# Designing a nanobody against a DUF5615 domain-containing protein

Our target is a DUF5615 domain-containing protein from Thermaceae: MKLLLDENLEAAILRGLLRLSPGLDVVRVVDVGLAGAPDQAVLAWAAEQGRVVVSRDRATMSLEAARRIESGEPMPGLLLIRRRASVGEVLRALELILACAQEGELEGVIEYIPF

We start from this nanobody, with each chain numbered sequentially: QVQLVETGGGLVQPGGSLRLSCTASGFIFRRFSMYWVRQAPGKGLEWLSGIPFLGIPTSYARSVKGRFTISRDNAKNTLYLQMNSLQPDDTAVYFCVKPNPYSPDPDGMDYWGQGTQVTVSS

Folding the sequences together gives this model.
């Protein structure tokens, strides 16, 4: 599974992910030239790369993800962090998903984490 | 068209068990978390249990934890609620619910089945 972290995520989430899964294919929006890009561009790039997006942007990101699903465009997955979730709770949820989800199983999924 | 059809309700004696089923159609079932809600006579809606798209972890309201078990069969597009040790205050209409995570706005209401009646009485 390949991840794309939206630019508003705490740095501790990336650090924690790499400690738990050192070989994880994860990049940040800011590191791929998409800093400040509209949600459409972020989701389009993620789809092209086969990446699941992790974001705290619950309103506009979810609407664009839904639009892609409704139009039949690829949407590899969107994981939305709940407003009050701690870094530890987010990392435990991501660890569960990384351990349990099969390749492509998040296609068309929009889900809040932690569960 | 999203459709959710609950079955398996009925009359049962206290201490008894029932298994509710919810057959889903009109959407890709395996992509969605699902949950059960009930409404007792003269009461508000009570969330009971939820199950993520992955099937784990399951979650339960305190009132039913240890007695009820939520499960799903994605091959059959079916959600289940196993209810054990039923008590008279479990008497309610039970609803299967599909969340609508795509729209926070006016049509952002969850989708509900018609409900199935469960009556616990001697």
């Amino acid at each position: 599974m390949k991840l794309l972290l939206d630019e508003n995520l705490e740095a501790a989430i990336l650090r924690g992910l790499l400690r738990l899964s050192p070989g994880l294919d994860v990049v940040r929006v800011v590191d791929v030239g998409l800093a400040g890009a509209p949600d459409q561009a972020v989701l389009a790039w993620a789809a092209e790369q086969g990446r699941v997006v992790v974001s705290r942007d619950r309103a506009t990101m979810s609407l664009e993800a839904a639009r892609r699903i409704e139009s039949g465009e690829p949407m590899p997955g969107l994981l939305l962090i709940r407003r009050r979730a701690s870094v530890g709770e987010v990392l435990r949820a991501l660890e569960l998903i990384l351990a349990c989800a099969q390749e492509g199983e998040l296609e068309g999924v929009i889900e809040y984490i932690p569960f | 068209q999203v459709q959710l059809v609950e079955t398996g309700g009925g009359l049962v004696q206290p201490g008894g068990s029932l298994r509710l089923s919810c057959t889903a159609s009109g959407f890709i079932f395996r992509r969605f978390s699902m949950y059960w809600v009930r409404q007792a006579p003269g009461k508000g809606l009570e969330w009971l249990s939820g199950i993520p798209f992955l099937g784990i972890p399951t979650s339960y309201a305190r009132s039913v934890k240890g007695r009820f078990t939520i499960s799903r069969d994605n091959a059959k597009n079916t959600l289940y609620l196993q209810m054990n040790s039923l008590q008279p205050d479990d008497t309610a209409v039970y609803f299967c619910v599909k969340p609508n995570p795509y729209s926070p706005d006016p049509d952002g209401m969850d989708y509900w089945g018609q409900g199935t009646q469960v009556t616990v009485s001697s």

Every structure and outcome here is a computed prediction about the interface, not a measurement.

## CDR2 and its neighbouring loops

We begin with Leu54 to Phe. This nanobody leucine rests against the target's helical Ile97 and Ala101. The variant ranks lower, so the starting design remains our template, the design we build on. No reliable complex emerges; perhaps a rigid ring fits poorly against that helix.

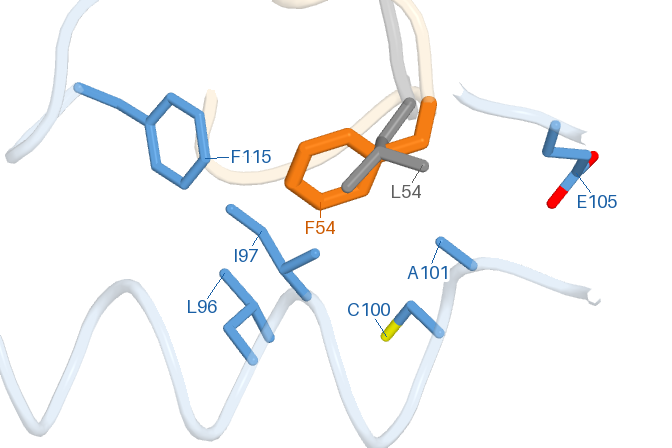
Leu54 to Phe, old side chain gray and new orange, with target residues including Ile97 and Ala101 in blue. These views use one predicted model apiece and draw its polar contacts as dashes; the description keeps to bonds found in a majority of the models.

Next come Ser33 to Asn, Phe53 to Met and Tyr102 to Val. Ser33 hydrogen-bonds to target Glu111, Phe53 covers target Leu106, Val109 and Glu111, and Tyr102 meets target Ala66, Ile69 and Ile110. Predicted affinity is far lower. The binding geometry becomes uncertain, though losing two aromatic rings plausibly costs packing.

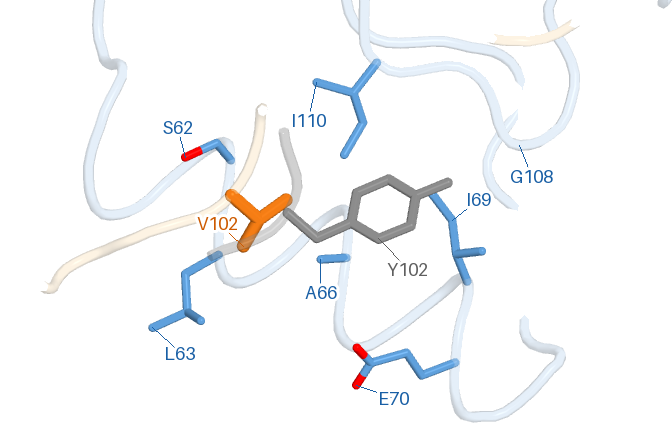
Tyr102 to Val, near target Ala66, Ile69 and Ile110.

Now take Ser33 to Glu, Pro57 to Glu and Ser103 to Asp. Ser33 has its bond to target Glu111, Pro57 touches target Phe115, and Ser103 has no regular partner. This ranks far lower. We get no dependable structure, but an acid at 33 could repel target Glu111.

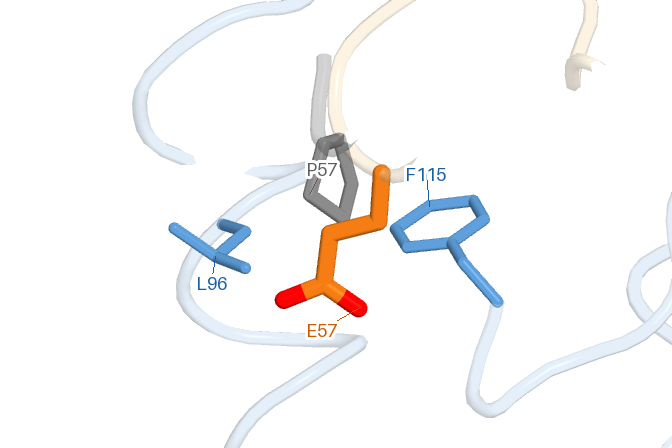
Pro57 to Glu, beside target Leu96 and Phe115.

## Around the target's Glu111 and Arg82

Our next step combines Ser33 to Arg, Thr58 to Ala and Pro106 to Glu. Of the old residues, only Ser33 steadily contacts the target, at Glu111. The design ranks far higher and becomes the template.

Arg33 forms a salt bridge with target Glu111, despite lying near the positive target Arg82. Glu106 pairs with that arginine, leans on target Tyr112 and hydrogen-bonds to the backbone of target Arg83. Nanobody Asp107 also pairs with target Arg82, and Phe53 reaches target Phe115. Complementary charges probably explain the gain, though we cannot credit any single mutation.

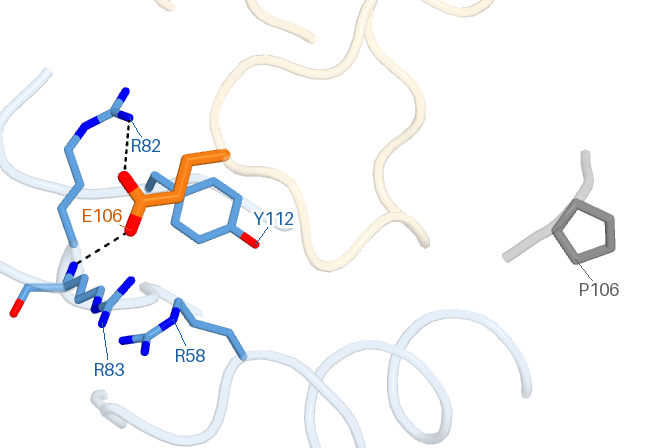
Pro106 to Glu, with the old binder laid onto the new pose, near target Arg82, Arg83 and Tyr112.

From there we try Arg33 to Ser, Pro99 to Glu and Glu106 to Pro. Arg33 and Glu106 hold the salt bridges we just saw, while Pro99 has no lasting contact. The combination is predicted to be very harmful. The nanobody cannot be placed reliably, possibly because both bridging side chains are gone.

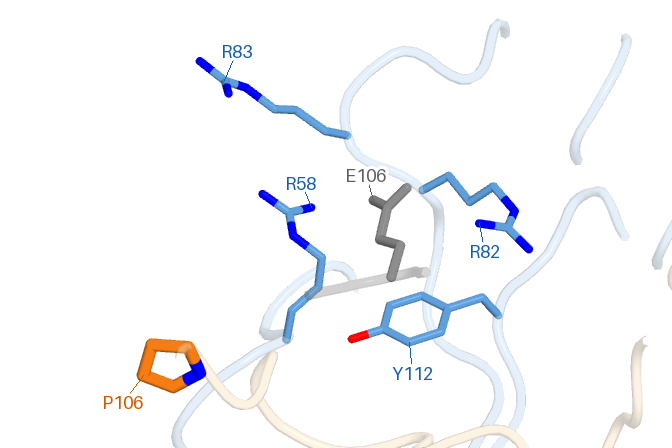
Glu106 to Pro, with the variant laid onto the earlier pose, near target Arg82 and Tyr112.

Consider Tyr102 to Ser, Pro104 to Val and Glu106 to Lys. Tyr102 touches target Ala66 and hydrogen-bonds to target Glu70, Pro104 grazes target Arg58 and Tyr112, and Glu106 pairs with target Arg82. The variant ranks far lower.

Ser102 just brushes target Leu63, Val104 meets target Ser62, and Lys106 finds no stable partner. Nanobody Pro101 and Ser103 also let go of target Ile110 and Tyr112, respectively. A positive charge facing arginines may help unsettle the loop.

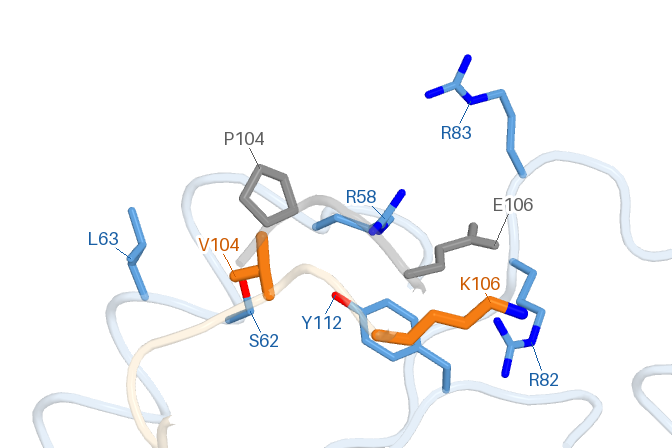
Glu106 to Lys and Pro104 to Val, with target Arg58, Ser62, Arg82 and Tyr112.

## Along the target's strand and nearby helix

The next mutations are Arg33 to Lys, Phe53 to Pro and Pro57 to Leu. Arg33 bridges to target Glu111, Phe53 lies across target Leu106, Val109, Glu111 and Phe115, and Pro57 meets target Leu96 and Phe115. Predicted affinity is much lower, and no trustworthy arrangement appears. Lysine keeps the charge, so we might suspect the lost ring or the relocated proline.

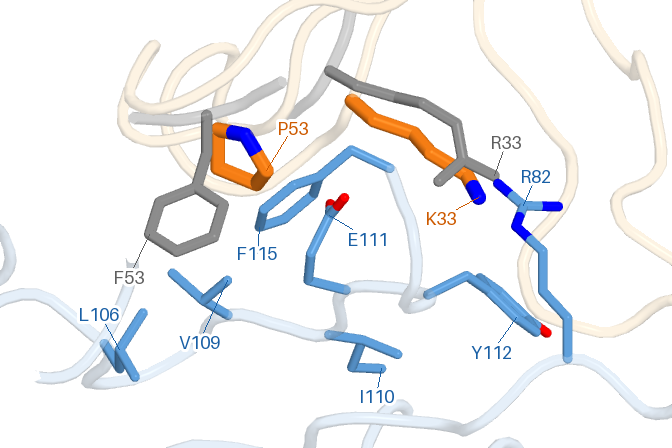
Phe53 to Pro and Arg33 to Lys, with target Leu106, Val109, Glu111 and Phe115.

What about Phe53 to Met alone, replacing the ring on that same patch? It ranks far lower. The complex is too uncertain to read, but here one mutation is responsible. Methionine is hydrophobic too, so the patch probably needs the ring's broad, rigid shape.

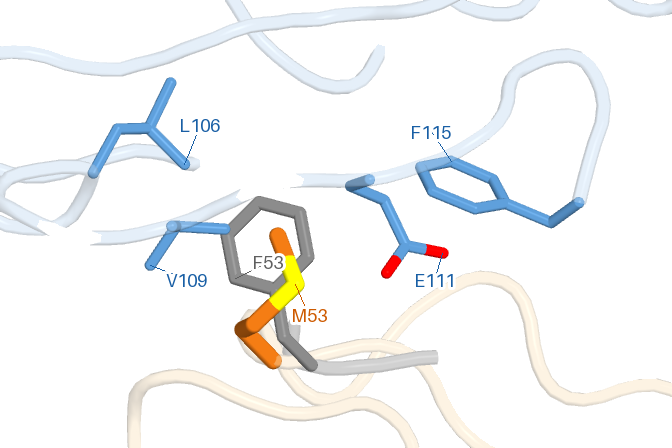
Phe53 to Met, among target Leu106, Val109, Glu111 and Phe115.

We turn to Arg30 to Tyr, Ser103 to Leu and Pro104 to Tyr. Arg30 hydrogen-bonds to the backbone of target Glu105, Ser103 has a backbone hydrogen bond with target Tyr112, and Pro104 skims target Arg58 and Tyr112. Together these are predicted to be strongly harmful. Added bulk may crowd CDR3, although we have no reliable contacts to check.

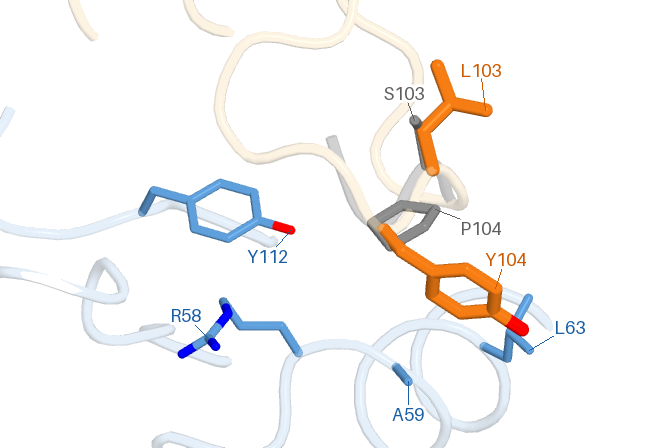
Pro104 to Tyr and Ser103 to Leu, near target Arg58, Leu63 and Tyr112.

Now we try Leu54 to Met, where leucine sits against target Ile97 and Ala101. The mutation is predicted to be harmless, ranking about the same, and the template keeps leucine. Methionine touches target Leu96, Ile97 and Phe115. Its flexibility may let it settle where phenylalanine could not.

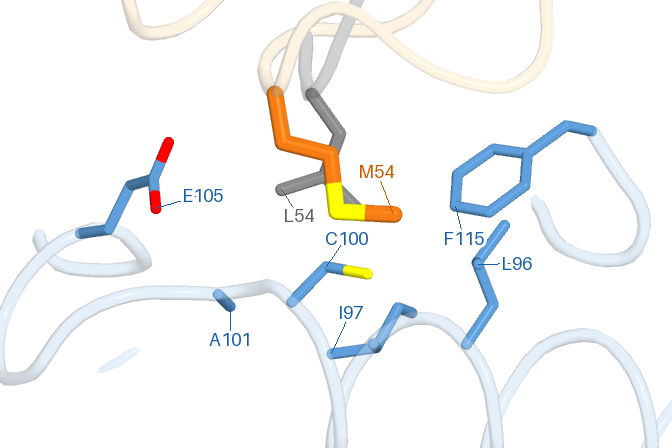
Leu54 to Met, with target Leu96, Ile97, Ala101 and Phe115.

## CDR3 and the adjoining CDR1 contacts

Pro99 to Asp changes a residue with no steady hold on the target. It ranks higher, and Asp99 joins the template. The new acid lies near target Glu111, a like charge, so its own contacts don't explain the gain. Elsewhere, Arg33 picks up target Phe115 and Leu54 picks up target Cys100, while Ser103 loses its bond to target Tyr112. Removing proline may let the loops settle differently.

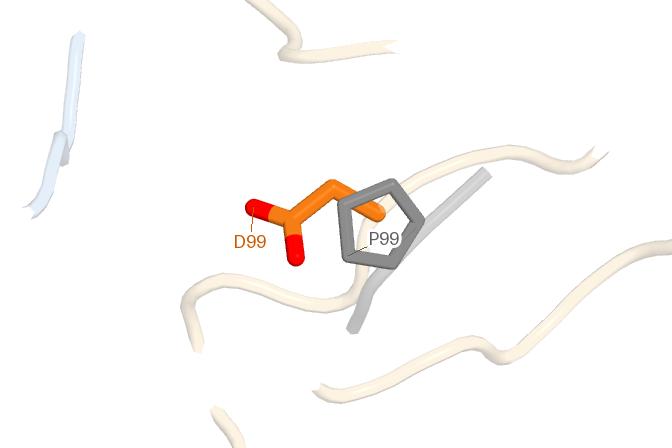
Pro99 to Asp, with no target residue close enough to draw.

Next we combine Arg31 to Glu, Pro57 to Glu and Asp107 to Phe. Arg31 hydrogen-bonds to the backbone of target Glu107 and lies along target Gly108 and Val109. Pro57 touches target Leu96 and Phe115, and nanobody Asp107 pairs with target Arg82. The result ranks far lower, with no convincing placement. Lost polar contacts and an acid beside hydrophobic residues could both contribute.

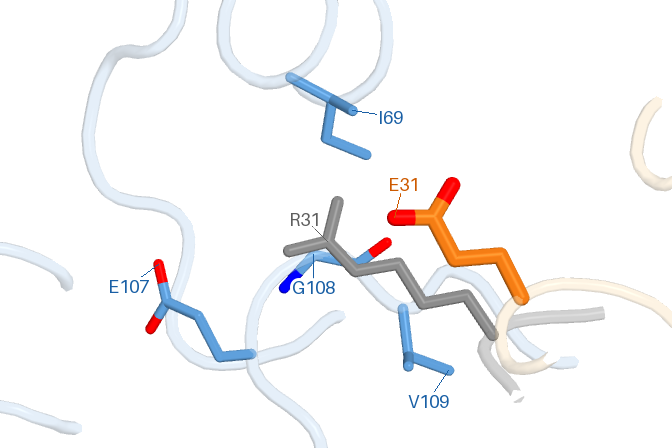
Arg31 to Glu, beside target Glu107, Gly108 and Val109.

Then come Arg33 to Thr, Tyr102 to Ala and Glu106 to Asp. In this template, Arg33 contacts target Glu111 and Phe115, Tyr102 meets target Ala66 and Ile110, and Glu106 bridges target Arg58 and Arg82. Predicted affinity is far lower. The geometry is unresolved, but all three side chains are shorter and may fail to reach their partners.

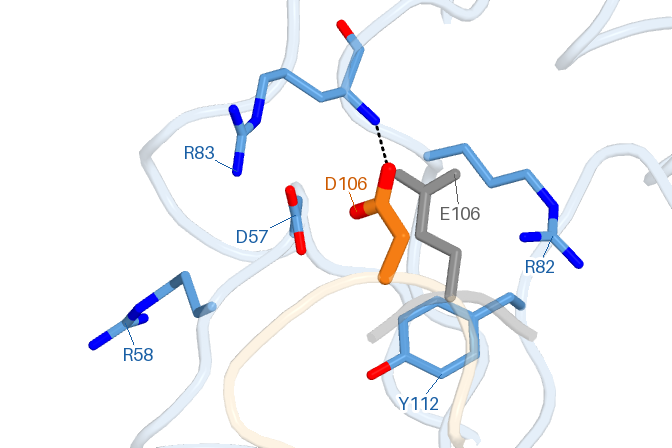
Glu106 to Asp, near target Arg58, Arg82 and Tyr112.

Another step brings Leu54 to Asn, Tyr102 to Ile and Glu106 to Tyr. Leu54 nestles against target Ile97, Cys100 and Ala101, and the other two have the partners just described. This ranks much lower. Without a credible complex, we can only infer costs from a polar residue on a hydrophobic patch and from the missing negative charge.

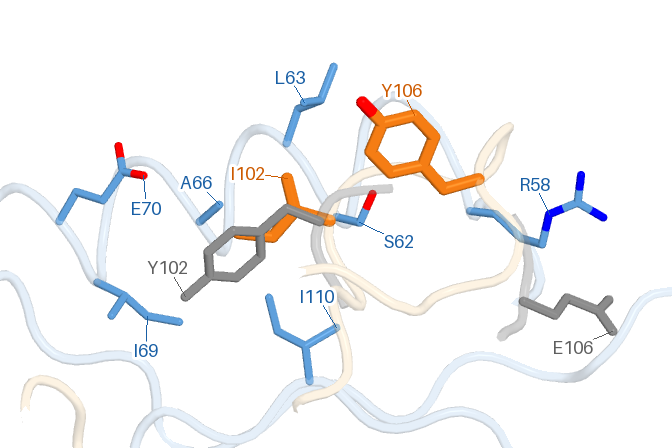
Glu106 to Tyr and Tyr102 to Ile, with the variant laid onto the earlier pose, near target Arg58, Ala66 and Ile110.

Now consider Asp99 to Asn, Glu106 to Pro and Met109 to Pro. Asp99 sits near target Glu111, Glu106 holds the two target arginines, and Met109 has no consistent contact. The set is predicted to be very harmful. Pro106 touches only target Tyr112, and neither Asn99 nor Pro109 steadily engages the target. The lost salt bridges are a likely cause, though two prolines could also distort CDR3.

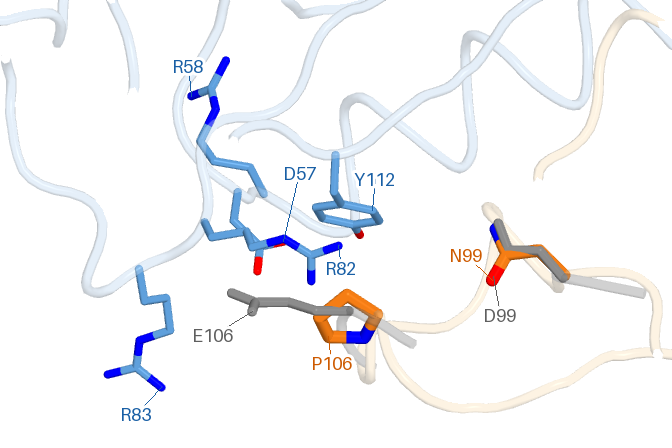
Glu106 to Pro and Asp99 to Asn, with target Arg58, Arg82 and Tyr112.

We move to Ala58 to Thr, Asp99 to Asn and Tyr102 to Leu. Ala58 has no regular partner, Asp99 neighbours target Glu111, and Tyr102 rests on target Ala66 and Ile110. The design ranks far higher, and all three mutations enter the template.

Leu102 fits against the target's helical Ser62 and Ala66, while Thr58 and Asn99 make no persistent contact. Leucine may suit that helix better, and neutral asparagine may ease repulsion, but this step cannot separate the mutations' effects.

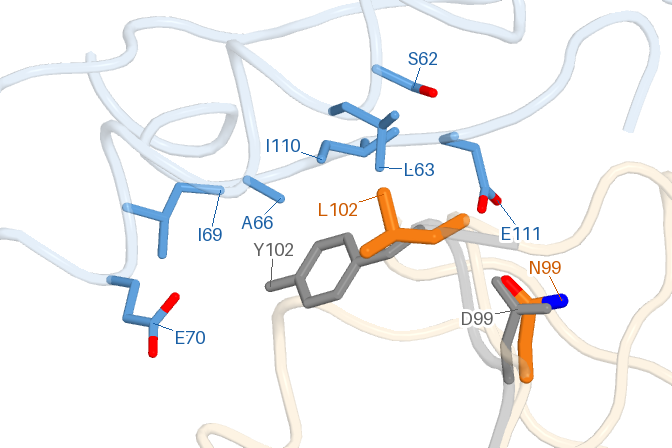
Tyr102 to Leu and Asp99 to Asn, with target Ser62, Ala66, Ile110 and Glu111.

## The whole interface

That template is our best design, ranking far higher than the start, with a confidently predicted interface. Position 58 is threonine again, so the net mutations are Ser33 to Arg, Pro99 to Asn, Tyr102 to Leu and Pro106 to Glu.

Its sequence is: QVQLVETGGGLVQPGGSLRLSCTASGFIFRRFRMYWVRQAPGKGLEWLSGIPFLGIPTSYARSVKGRFTISRDNAKNTLYLQMNSLQPDDTAVYFCVKNNPLSPDEDGMDYWGQGTQVTVSS

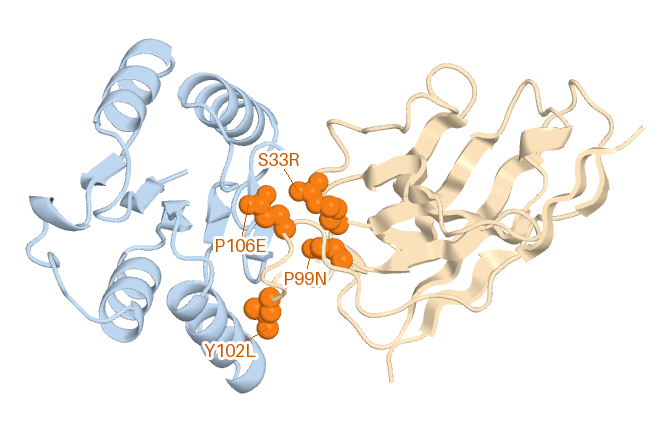
The final complex, target pale blue and nanobody pale orange, with side chains that differ from the start as orange spheres.

So what does this target want? The predictions favor complementary charges with enough reach: Arg33 for target Glu111, Glu106 for target Arg58 and Arg82, and Asp107 also for target Arg82. Every variant replacing Arg33 or Glu106 ranks far lower, though always alongside other mutations.

They also favor hydrophobic packing from CDR2, with an aromatic Phe53 over target Leu106 and Val109, and leucine or methionine at 54 against target Ile97. Nanobody Pro52, Ile56 and Pro57 together cover target Leu96 and Phe115. The best design keeps Arg31 on the target's backbone and Pro101 on target Ile110, and combines Leu102 with a neutral Asn99.

Finally, the predictions argue against methionine at 53 and phenylalanine at 54. More tentatively, since the evidence comes from combined mutations, they disfavor acids at 31, 33 or 57, a positive charge at 106, and extra bulk at 103 and 104.